# Recognition of an Eggerthellaceae oxidoreductase by a minibinder

The target is an oxidoreductase from the bacterial family Eggerthellaceae, or possibly one domain of it.

Target sequence: MENIGMLIDYEWCSGCHSCEVACQMEHGLPVGQTGISVHTVGPWEIAEDNWQYTHLALPTKQCTGCVTRRAKGKLASCAHHCQSKCLQVGPLEDLMAELSNKPSQALFFIQQL

The binder has 70 residues and starts as: DPYNYTLDLRKKGDRYLPIAKSKDGKPMPIIFTKSEKLILEILYVLNPGKSADEIRKIVREAVEKVKQNQ

This is the structural model for those sequences.
Amino acid sequence: MENIGMLIDYEWCSGCHSCEVACQMEHGLPVGQTGISVHTVGPWEIAEDNWQYTHLALPTKQCTGCVTRRAKGKLASCAHHCQSKCLQVGPLEDLMAELSNKPSQALFFIQQL
Amino acid sequence: DPYNYTLDLRKKGDRYLPIAKSKDGKPMPIIFTKSEKLILEILYVLNPGKSADEIRKIVREAVEKVKQNQ
Repeated sequence: MENIGMLIDYEWCSGCHSCEVACQMEHGLPVGQTGISVHTVGPWEIAEDNWQYTHLALPTKQCTGCVTRRAKGKLASCAHHCQSKCLQVGPLEDLMAELSNKPSQALFFIQQL
Repeated sequence: DPYNYTLDLRKKGDRYLPIAKSKDGKPMPIIFTKSEKLILEILYVLNPGKSADEIRKIVREAVEKVKQNQ
């Protein structure tokens, strides 16, 4: 079984929640359940003119890696519906190589959620 | 509430590899990032029973252990 990762670049995430809805519709999940959830951290001031206000999309234990879509050569549903193109789902080793020096990237190992 | 995680960090090259478990043994997601700030933000979301200051202390202590062990 391949190791599946989700690479998220939070610099561009607007907190729009489209990824949540896309996952629910793709997998027939009921209201209140999704394979990716978006959280807001803040707002509060850390220091003068330095604010904590970020949106964190985090995969949940219900994420399957969208293997059915990806087997057909399509993007995972969350990545497909992300207009900021801040989500990638694919082989963990490939995404590990994509992880950069950018300050706001995280890679999640989906099977270890 | 089981969200009282102990945090262990590994550094592999220029990347932090947080490995954490709650004190009751539940695994935390495996997350790879180069950003200490992002680890703090993620742990804040994952520990709704802890204040931001408590989470900052946990992350700071874990980072210091990595520095001392390198």

The site is built largely from β-strands. The binder's third strand pairs with the target's strand running from Gln105 to Phe109, while its first helix lies across target His39, Val41, Trp44, Gln52, Thr54, Leu56 and Leu58. Each step mutates the incumbent, the best design so far, and is compared with it. All structures and outcomes here come from computation, and none has been checked by experiment.

## 1. p.Tyr3Ser and p.Lys37Leu

Binder Tyr3, in a loop, has no lasting target contact, and Lys37, in the first helix, grazes target Gln52 and Thr54. The prediction is a large regression from the incumbent. No reliable binding geometry emerges. Leucine may suit these polar neighbors poorly, but the sparse contacts hardly explain so large a loss.

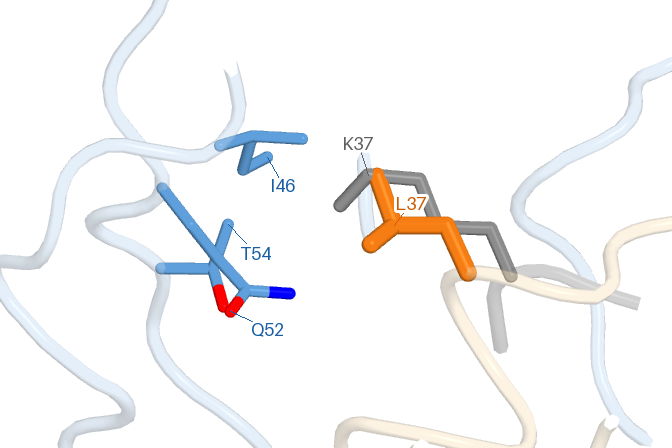
Binder p.Lys37Leu near target Ile46, Gln52 and Thr54, with the old side chain gray, the new one orange and target residues blue. Only one of the repeated predictions is pictured each time, with dashes for its possible hydrogen bonds; the discussion ignores those that don't recur across predictions.

## 2. p.Ile31His and p.Lys37Leu

Binder Ile31, in the pairing strand, rests on target Phe108, and Lys37 skims target Gln52 and Thr54. The computed verdict is a large loss. The binder's placement becomes uncertain. Polar histidine may cover the phenyl ring poorly, although Leu37 could equally be responsible.

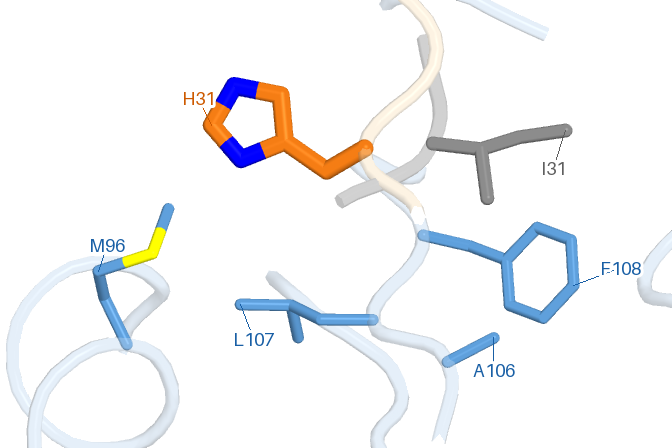
Binder p.Ile31His, laid onto the earlier design's pose, near target Leu107 and Phe108.

## 3. p.Ile30Arg, p.Leu38Met and p.Ala52Ile

Binder Ile30 contacts target Phe109 and Gln112 and makes a backbone hydrogen bond to the former. Binder Leu38 sits against target Tyr10 and Ser104 to Ala106, while binder Ala52, in the second helix, has no regular partner. As modeled, the mutations leave binding about unchanged.

Arg30 keeps only the backbone bond, Met38 meets target Tyr10, Pro103 and Ser104, and Ile52 reaches target Trp44. Binder Lys34 loses its hydrogen bond to target Asn101. Strand pairing uses main-chain atoms, which may explain the tolerance at position 30.

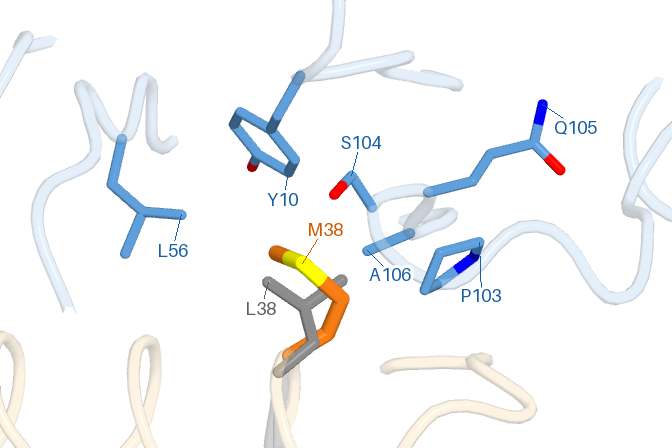
Binder p.Leu38Met near target Tyr10, Pro103 and Ser104.

## 4. p.Ile31Leu and p.Val45Asn

Binder Ile31 lies on target Phe108, and Val45, in the first helix, touches target His39 and Leu58. The likely reading is a large loss in predicted affinity. No dependable complex is found. Leucine lacks the β-branching that favors strands, and asparagine brings an amide to a largely nonpolar contact, so either could be costly.

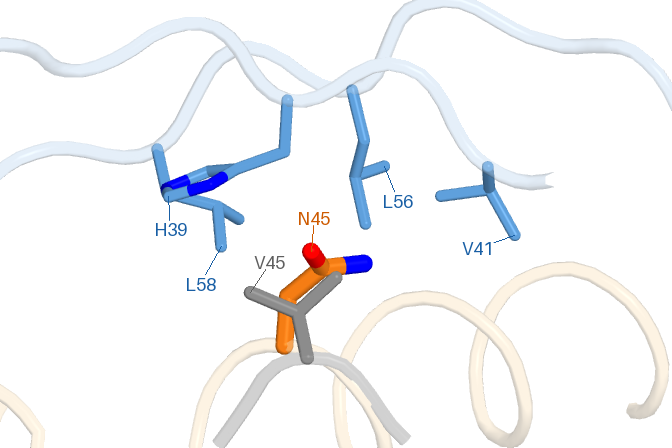
Binder p.Val45Asn near target His39 and Leu58.

## 5. p.Leu38Arg and p.Val45Ile

Binder Leu38 covers target Tyr10 and Ser104 to Ala106, and Val45 meets target His39 and Leu58. The model indicates a regression. It cannot place the variant with confidence. Arginine may bury a charge, or isoleucine may crowd a space that fits valine.

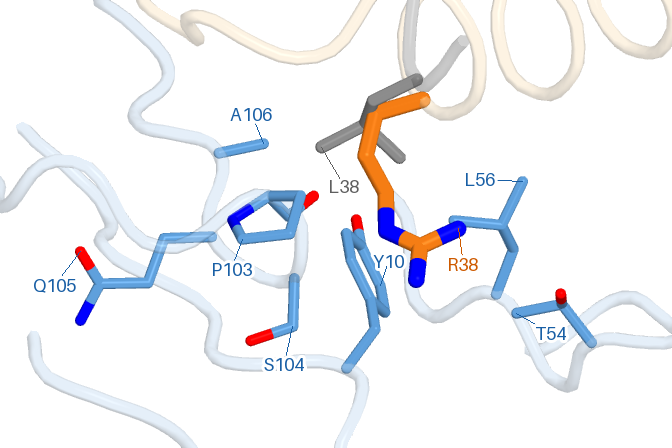
Binder p.Leu38Arg near target Tyr10 and Ser104 to Ala106.

## 6. p.Ile30Phe and p.Leu38Ile

Binder Ile30 adjoins target Phe109 and Gln112, and Leu38 occupies the patch beside target Tyr10. The predicted verdict is neutral.

Phe30 retains only the backbone bond to target Phe109, and Ile38 touches target Tyr10 and Ser104. The binder's N-terminus gains contacts with target Thr60 and Lys61, while its Lys34 lets go of target Asn101. Both mutated positions appear to accept changes of shape.

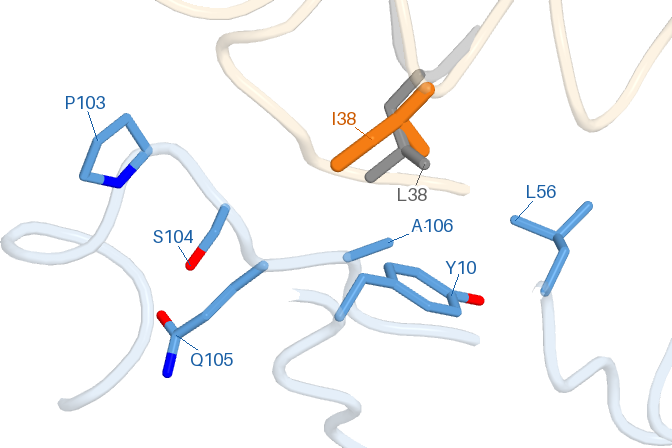
Binder p.Leu38Ile near target Tyr10 and Ser104.

## 7. p.Arg15Tyr, p.Pro29Glu and p.Phe32Leu

Binder Arg15, in the second strand, brushes target Met96 and Leu99. In the pairing strand, Pro29 touches target Leu113, and Phe32 lies against target Met96 and Leu107, bonding to the latter's backbone. The combination is modeled to impair binding. Its position on the target is unresolved. A smaller residue at 32 and a charge at 29 could each weaken nonpolar packing.

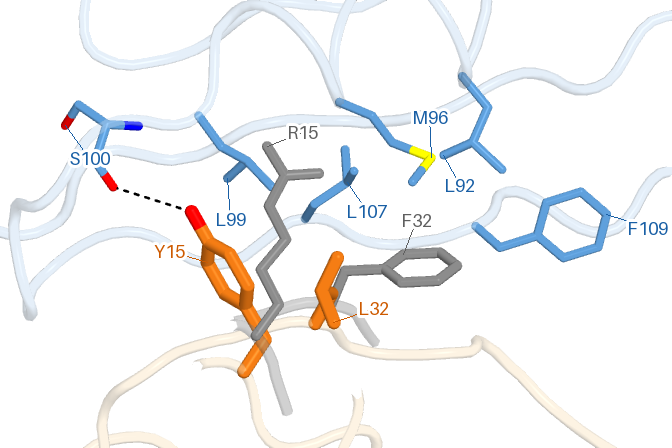
Binder p.Phe32Leu and p.Arg15Tyr near target Met96, Leu99 and Leu107.

## 8. p.Phe32Leu, p.Lys37Leu and p.Glu41Gln

Binder Phe32 contacts target Met96 and Leu107, and Lys37 grazes target Gln52 and Thr54. Binder Glu41, in the first helix, hydrogen-bonds to target Gln52 and leans on target Thr54 and Leu56. Predicted affinity probably falls. No trustworthy arrangement results. Leu32 and Leu37 have each appeared in losing variants, so the removal of the glutamate's charge cannot be judged alone.

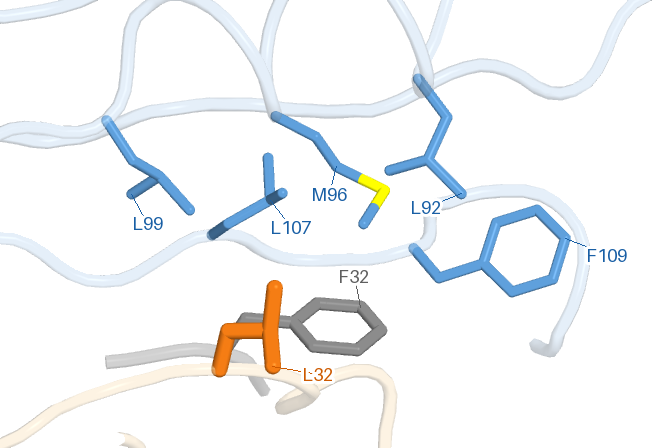
Binder p.Phe32Leu near target Met96, Leu99 and Leu107.

## 9. p.Leu38Thr and p.Glu41Gln

Binder Leu38 rests by target Tyr10, and Glu41 bonds to target Gln52. The computed result is a regression from the incumbent. The binding mode is uncertain. Threonine adds a hydroxyl where nonpolar residues have been accepted, and glutamine turns an acceptor into a donor, so either may mismatch its surroundings.

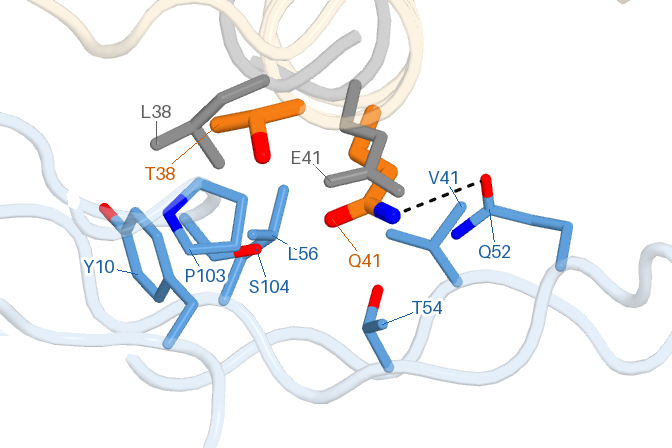
Binder p.Glu41Gln and p.Leu38Thr near target Tyr10, Gln52, Thr54 and Leu56.

## 10. p.Lys34Ala, p.Lys37Met and p.Ile42Lys

Binder Lys34, in a loop, touches target Ser100 and hydrogen-bonds to target Asn101. Binder Lys37 lightly meets target Gln52 and Thr54, and helical Ile42 contacts target Leu58. The modeled verdict is a large loss. No credible complex emerges. A charge against Leu58 is a plausible cause, whereas the Asn101 bond has already been lost in neutral variants.

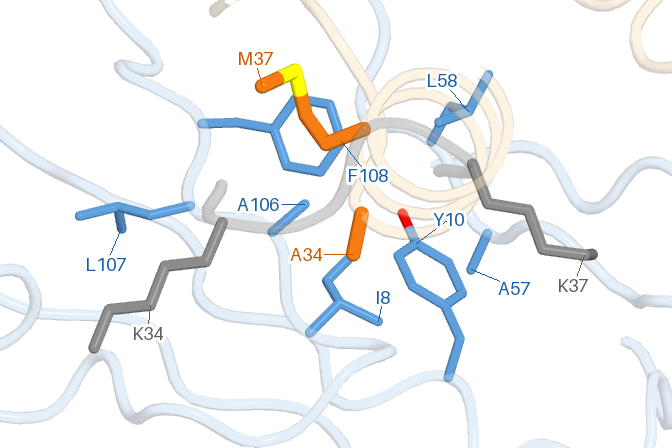
Binder p.Lys37Met and p.Lys34Ala, laid onto the earlier design's pose, with target Tyr10, Leu58 and Phe108.

## 11. p.Phe32Tyr, p.Thr33Lys and p.Arg56Glu

Binder Phe32 sits on target Met96 and Leu107. Its neighbor Thr33 bonds to the backbone of target Gln105 and touches target Ala106, while binder Arg56, in the second helix, has no persistent contact. In the model, these mutations appear to impair binding. The variant has no well-defined placement. Tyrosine may bury a hydroxyl, and lysine probably cannot reproduce threonine's short-range bond.

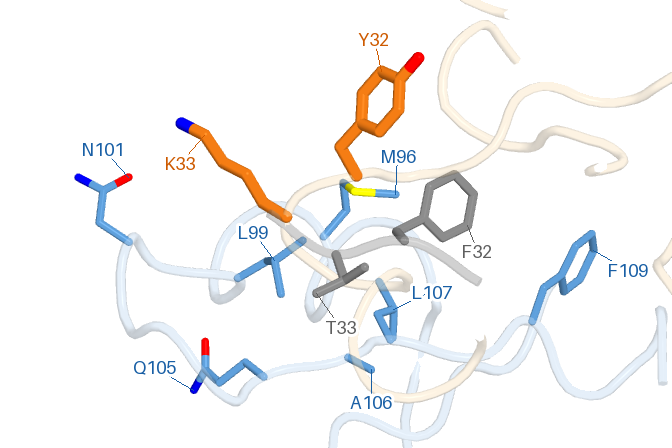
Binder p.Phe32Tyr and p.Thr33Lys, laid onto the earlier design's pose, near target Met96, Gln105 and Leu107.

## 12. p.Leu38Ala, p.Glu41Ala and p.Tyr44His

Along the binder's first helix, Leu38 meets target Tyr10, Glu41 bonds to target Gln52, and Tyr44 rests on target Val41 and Trp44. There is probably no real difference in predicted affinity.

The binder shifts. Ala38 and His44 keep only faint contacts, Ala41 touches target Val41, and Lys34 loses its bond to target Asn101. Binder Lys37 now lies on target Ile46 and hydrogen-bonds to target Asn50 and the backbone of Trp51, which may compensate.

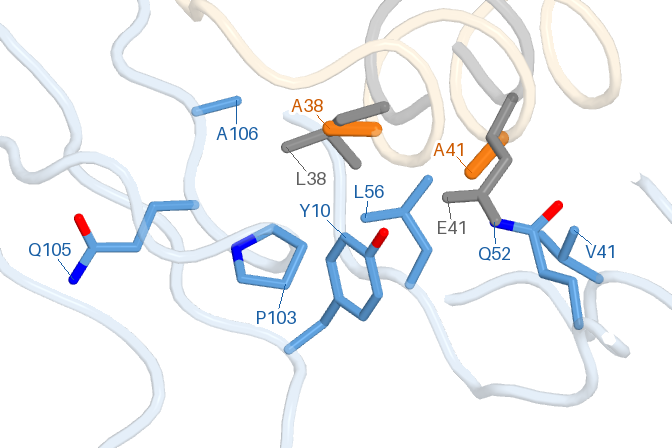
Binder p.Glu41Ala and p.Leu38Ala near target Tyr10, Val41 and Gln52.

## 13. p.Tyr3Ser, p.Pro27Asn and p.Leu40Glu

None of binder Tyr3, Pro27 in the pairing strand, or Leu40 in the first helix holds a lasting target contact. The prediction is an improvement, and all three mutations enter the incumbent.

Ser3 and Glu40 remain off the interface, and Asn27 grazes target Gln112 and Leu113. Binder Met28 gains target Phe108, while Leu38 leaves target Gln105. Removing a proline may relax the strand, but no single mutation can be credited. Ser3's presence here points toward Leu37 as the liability in step 1.

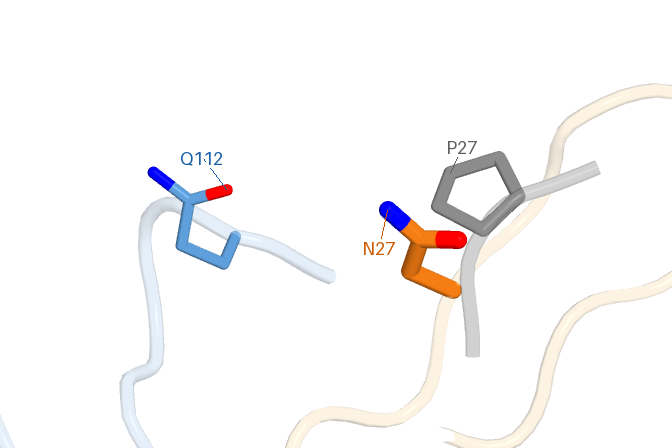
Binder p.Pro27Asn near target Gln112.

## 14. p.Phe32Ile, p.Lys37Met and p.Glu41Tyr

In the new incumbent, Phe32 contacts target Met96 and Leu99, Lys37 hydrogen-bonds to target Gln52, and Glu41 bonds to target Gln52 and Thr54. The computed verdict is a loss.

Ile32 keeps its backbone bond to target Leu107 but loses the side-chain packing, and Met37 disengages. Tyr41 stays in contact and bonds to target Gln52, though no longer to Thr54. The loss plausibly reflects both poorer nonpolar coverage and a thinner polar network.

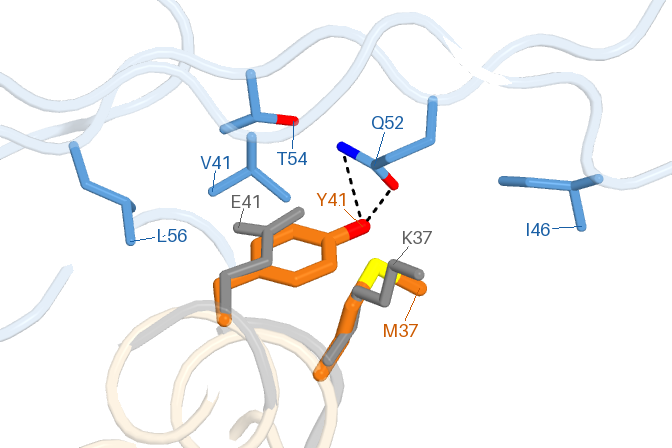
Binder p.Glu41Tyr and p.Lys37Met near target Gln52, Thr54 and Leu56.

## 15. p.Pro29Val

Binder Pro29, in the pairing strand, touches target Leu113. This mutation is modeled to enhance binding greatly, and it joins the incumbent.

Val29 lies on target Phe108, which binder Met28 gives up, and binder Leu17 gains target Phe109. As the only mutation, it earns the credit. Valine restores a backbone NH, favors strand geometry and offers nonpolar surface to the ring, all of which probably help.

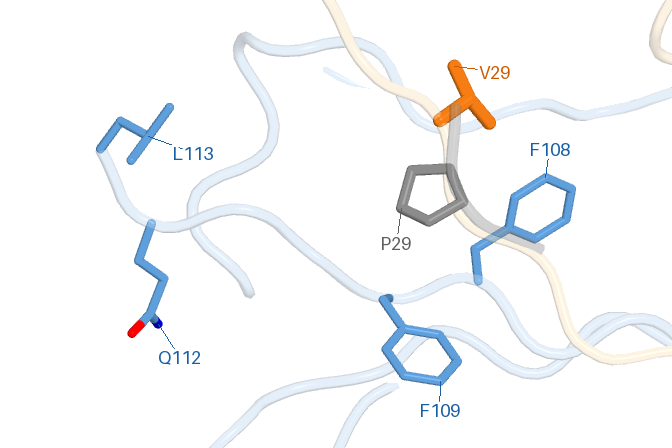
Binder p.Pro29Val near target Phe108, Phe109 and Leu113.

## 16. p.Val29Thr, p.Lys34Leu and p.Leu38Asp

Binder Val29 covers target Phe108, Lys34 bonds to target Asn101, and Leu38 contacts target Tyr10, Ser104 and Gln105. The likely reading is a large drop in predicted affinity. No reliable geometry survives. Threonine and aspartate both put polar groups into nonpolar contacts, a plausible cost, although the effect of Leu34 cannot be separated.

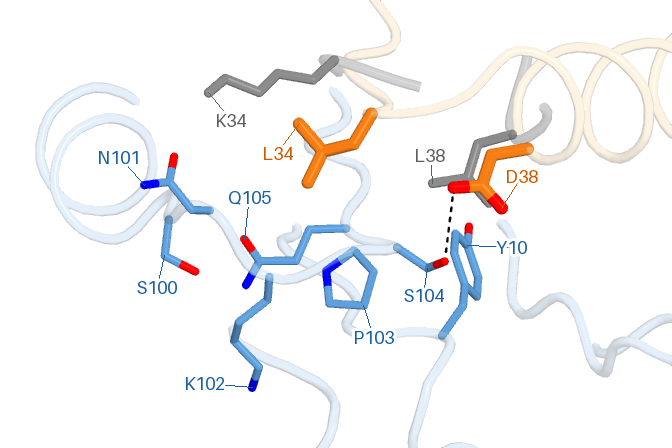
Binder p.Leu38Asp and p.Lys34Leu near target Tyr10, Asn101 and Ser104.

## 17. p.Pro18Gly and p.Val29Met

Binder Pro18, in the second strand, has no regular target partner, and Val29 rests on target Phe108. The model indicates an improvement, and both mutations are carried forward.

Gly18 stays off the interface, while Met29 spans target Leu58 and Phe108. Binder Phe32 adds packing with target Leu107 and Glu41 with target Gln52, as Ile42 and Val45 leave target Leu56. Methionine's longer reach is an attractive explanation, but glycine may contribute through the fold.

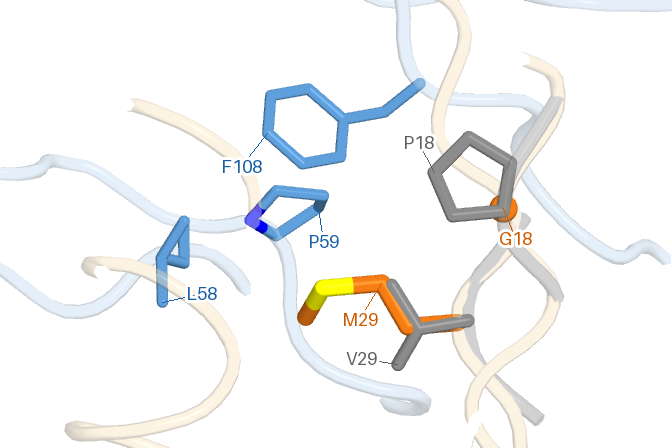
Binder p.Val29Met and p.Pro18Gly, with target Leu58, Pro59 and Phe108.

## 18. p.Tyr44Leu

Binder Tyr44 lies against target Val41 and Trp44. The predicted verdict is neutral, so the incumbent stands. Leu44 keeps only the tryptophan contact, suggesting that this position does not need an aromatic ring.

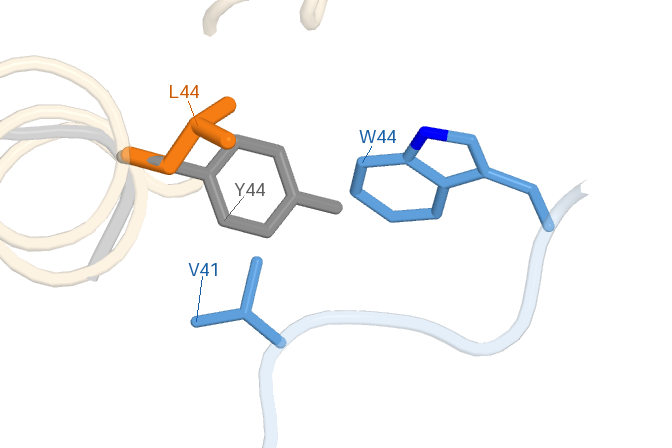
Binder p.Tyr44Leu near target Val41 and Trp44.

## 19. p.Arg15His and p.Leu38Met

Binder Arg15 touches target Leu99 and bonds to the backbone of target Ser100, while Leu38 meets target Tyr10 and Ser104. As modeled, binding is essentially unaffected, and neither mutation is kept.

His15 trades its predecessor's bond for contact with target Met96, and Met38 keeps leucine's partners. Binder Asn27, Lys34 and Ser35 gain contacts with target Lys61, Ser100 and Pro103, respectively, while Phe32 loses target Leu99. These exchanges apparently balance.

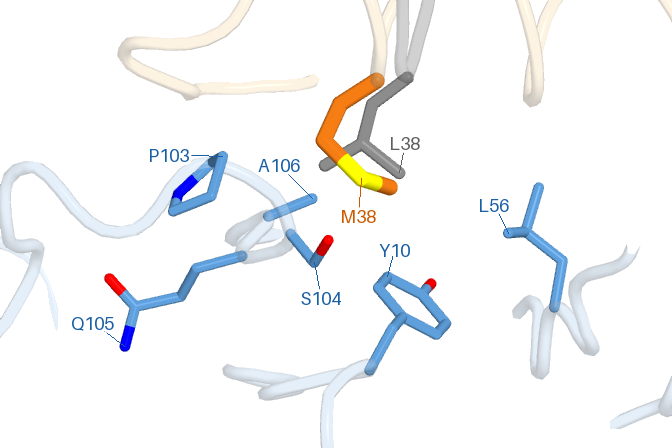
Binder p.Leu38Met near target Tyr10, Pro103 and Ser104.

## What the target favors

The best design comes from step 17 and carries p.Tyr3Ser, p.Pro18Gly, p.Pro27Asn, p.Pro29Met and p.Leu40Glu. It is predicted to bind far better than the start, with a confidently modeled interface.

Final sequence: DPSNYTLDLRKKGDRYLGIAKSKDGKNMMIIFTKSEKLIEEILYVLNPGKSADEIRKIVREAVEKVKQNQ

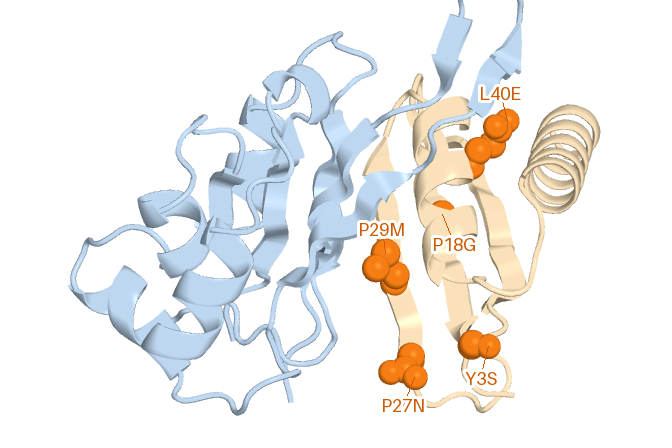
The final complex, with the target pale blue, the binder pale orange and side chains that differ from the start as orange spheres.

The predictions favor a binder strand paired to target Leu107 and Phe109 through the backbones of positions 32 and 30. The clearest gain comes at binder position 29, from replacing proline with a nonpolar residue that reaches target Phe108 and, with methionine, Leu58. They also favor keeping binder Ile31 on target Phe108, Phe32 on target Met96, Leu99 and Leu107, and Thr33 bonded to target Gln105.

In the binder's helix, the preferred pattern is Lys37 and Glu41 facing the target's polar patch at Gln52 and Thr54, with nonpolar Ile42 and Val45 against target Leu58. Glu41 can give way to alanine in a shifted complex. Binder position 38 accepts several nonpolar residues beside target Tyr10, and positions 15, 30 and 44 allow some variety.

The predictions disfavor nonpolar replacements for binder Lys37, every tested substitute for Ile31, Phe32 or Val45, and polar or charged residues at 29, 38 and 42. These warnings come from combined mutations, so each is less certain than the gain at position 29.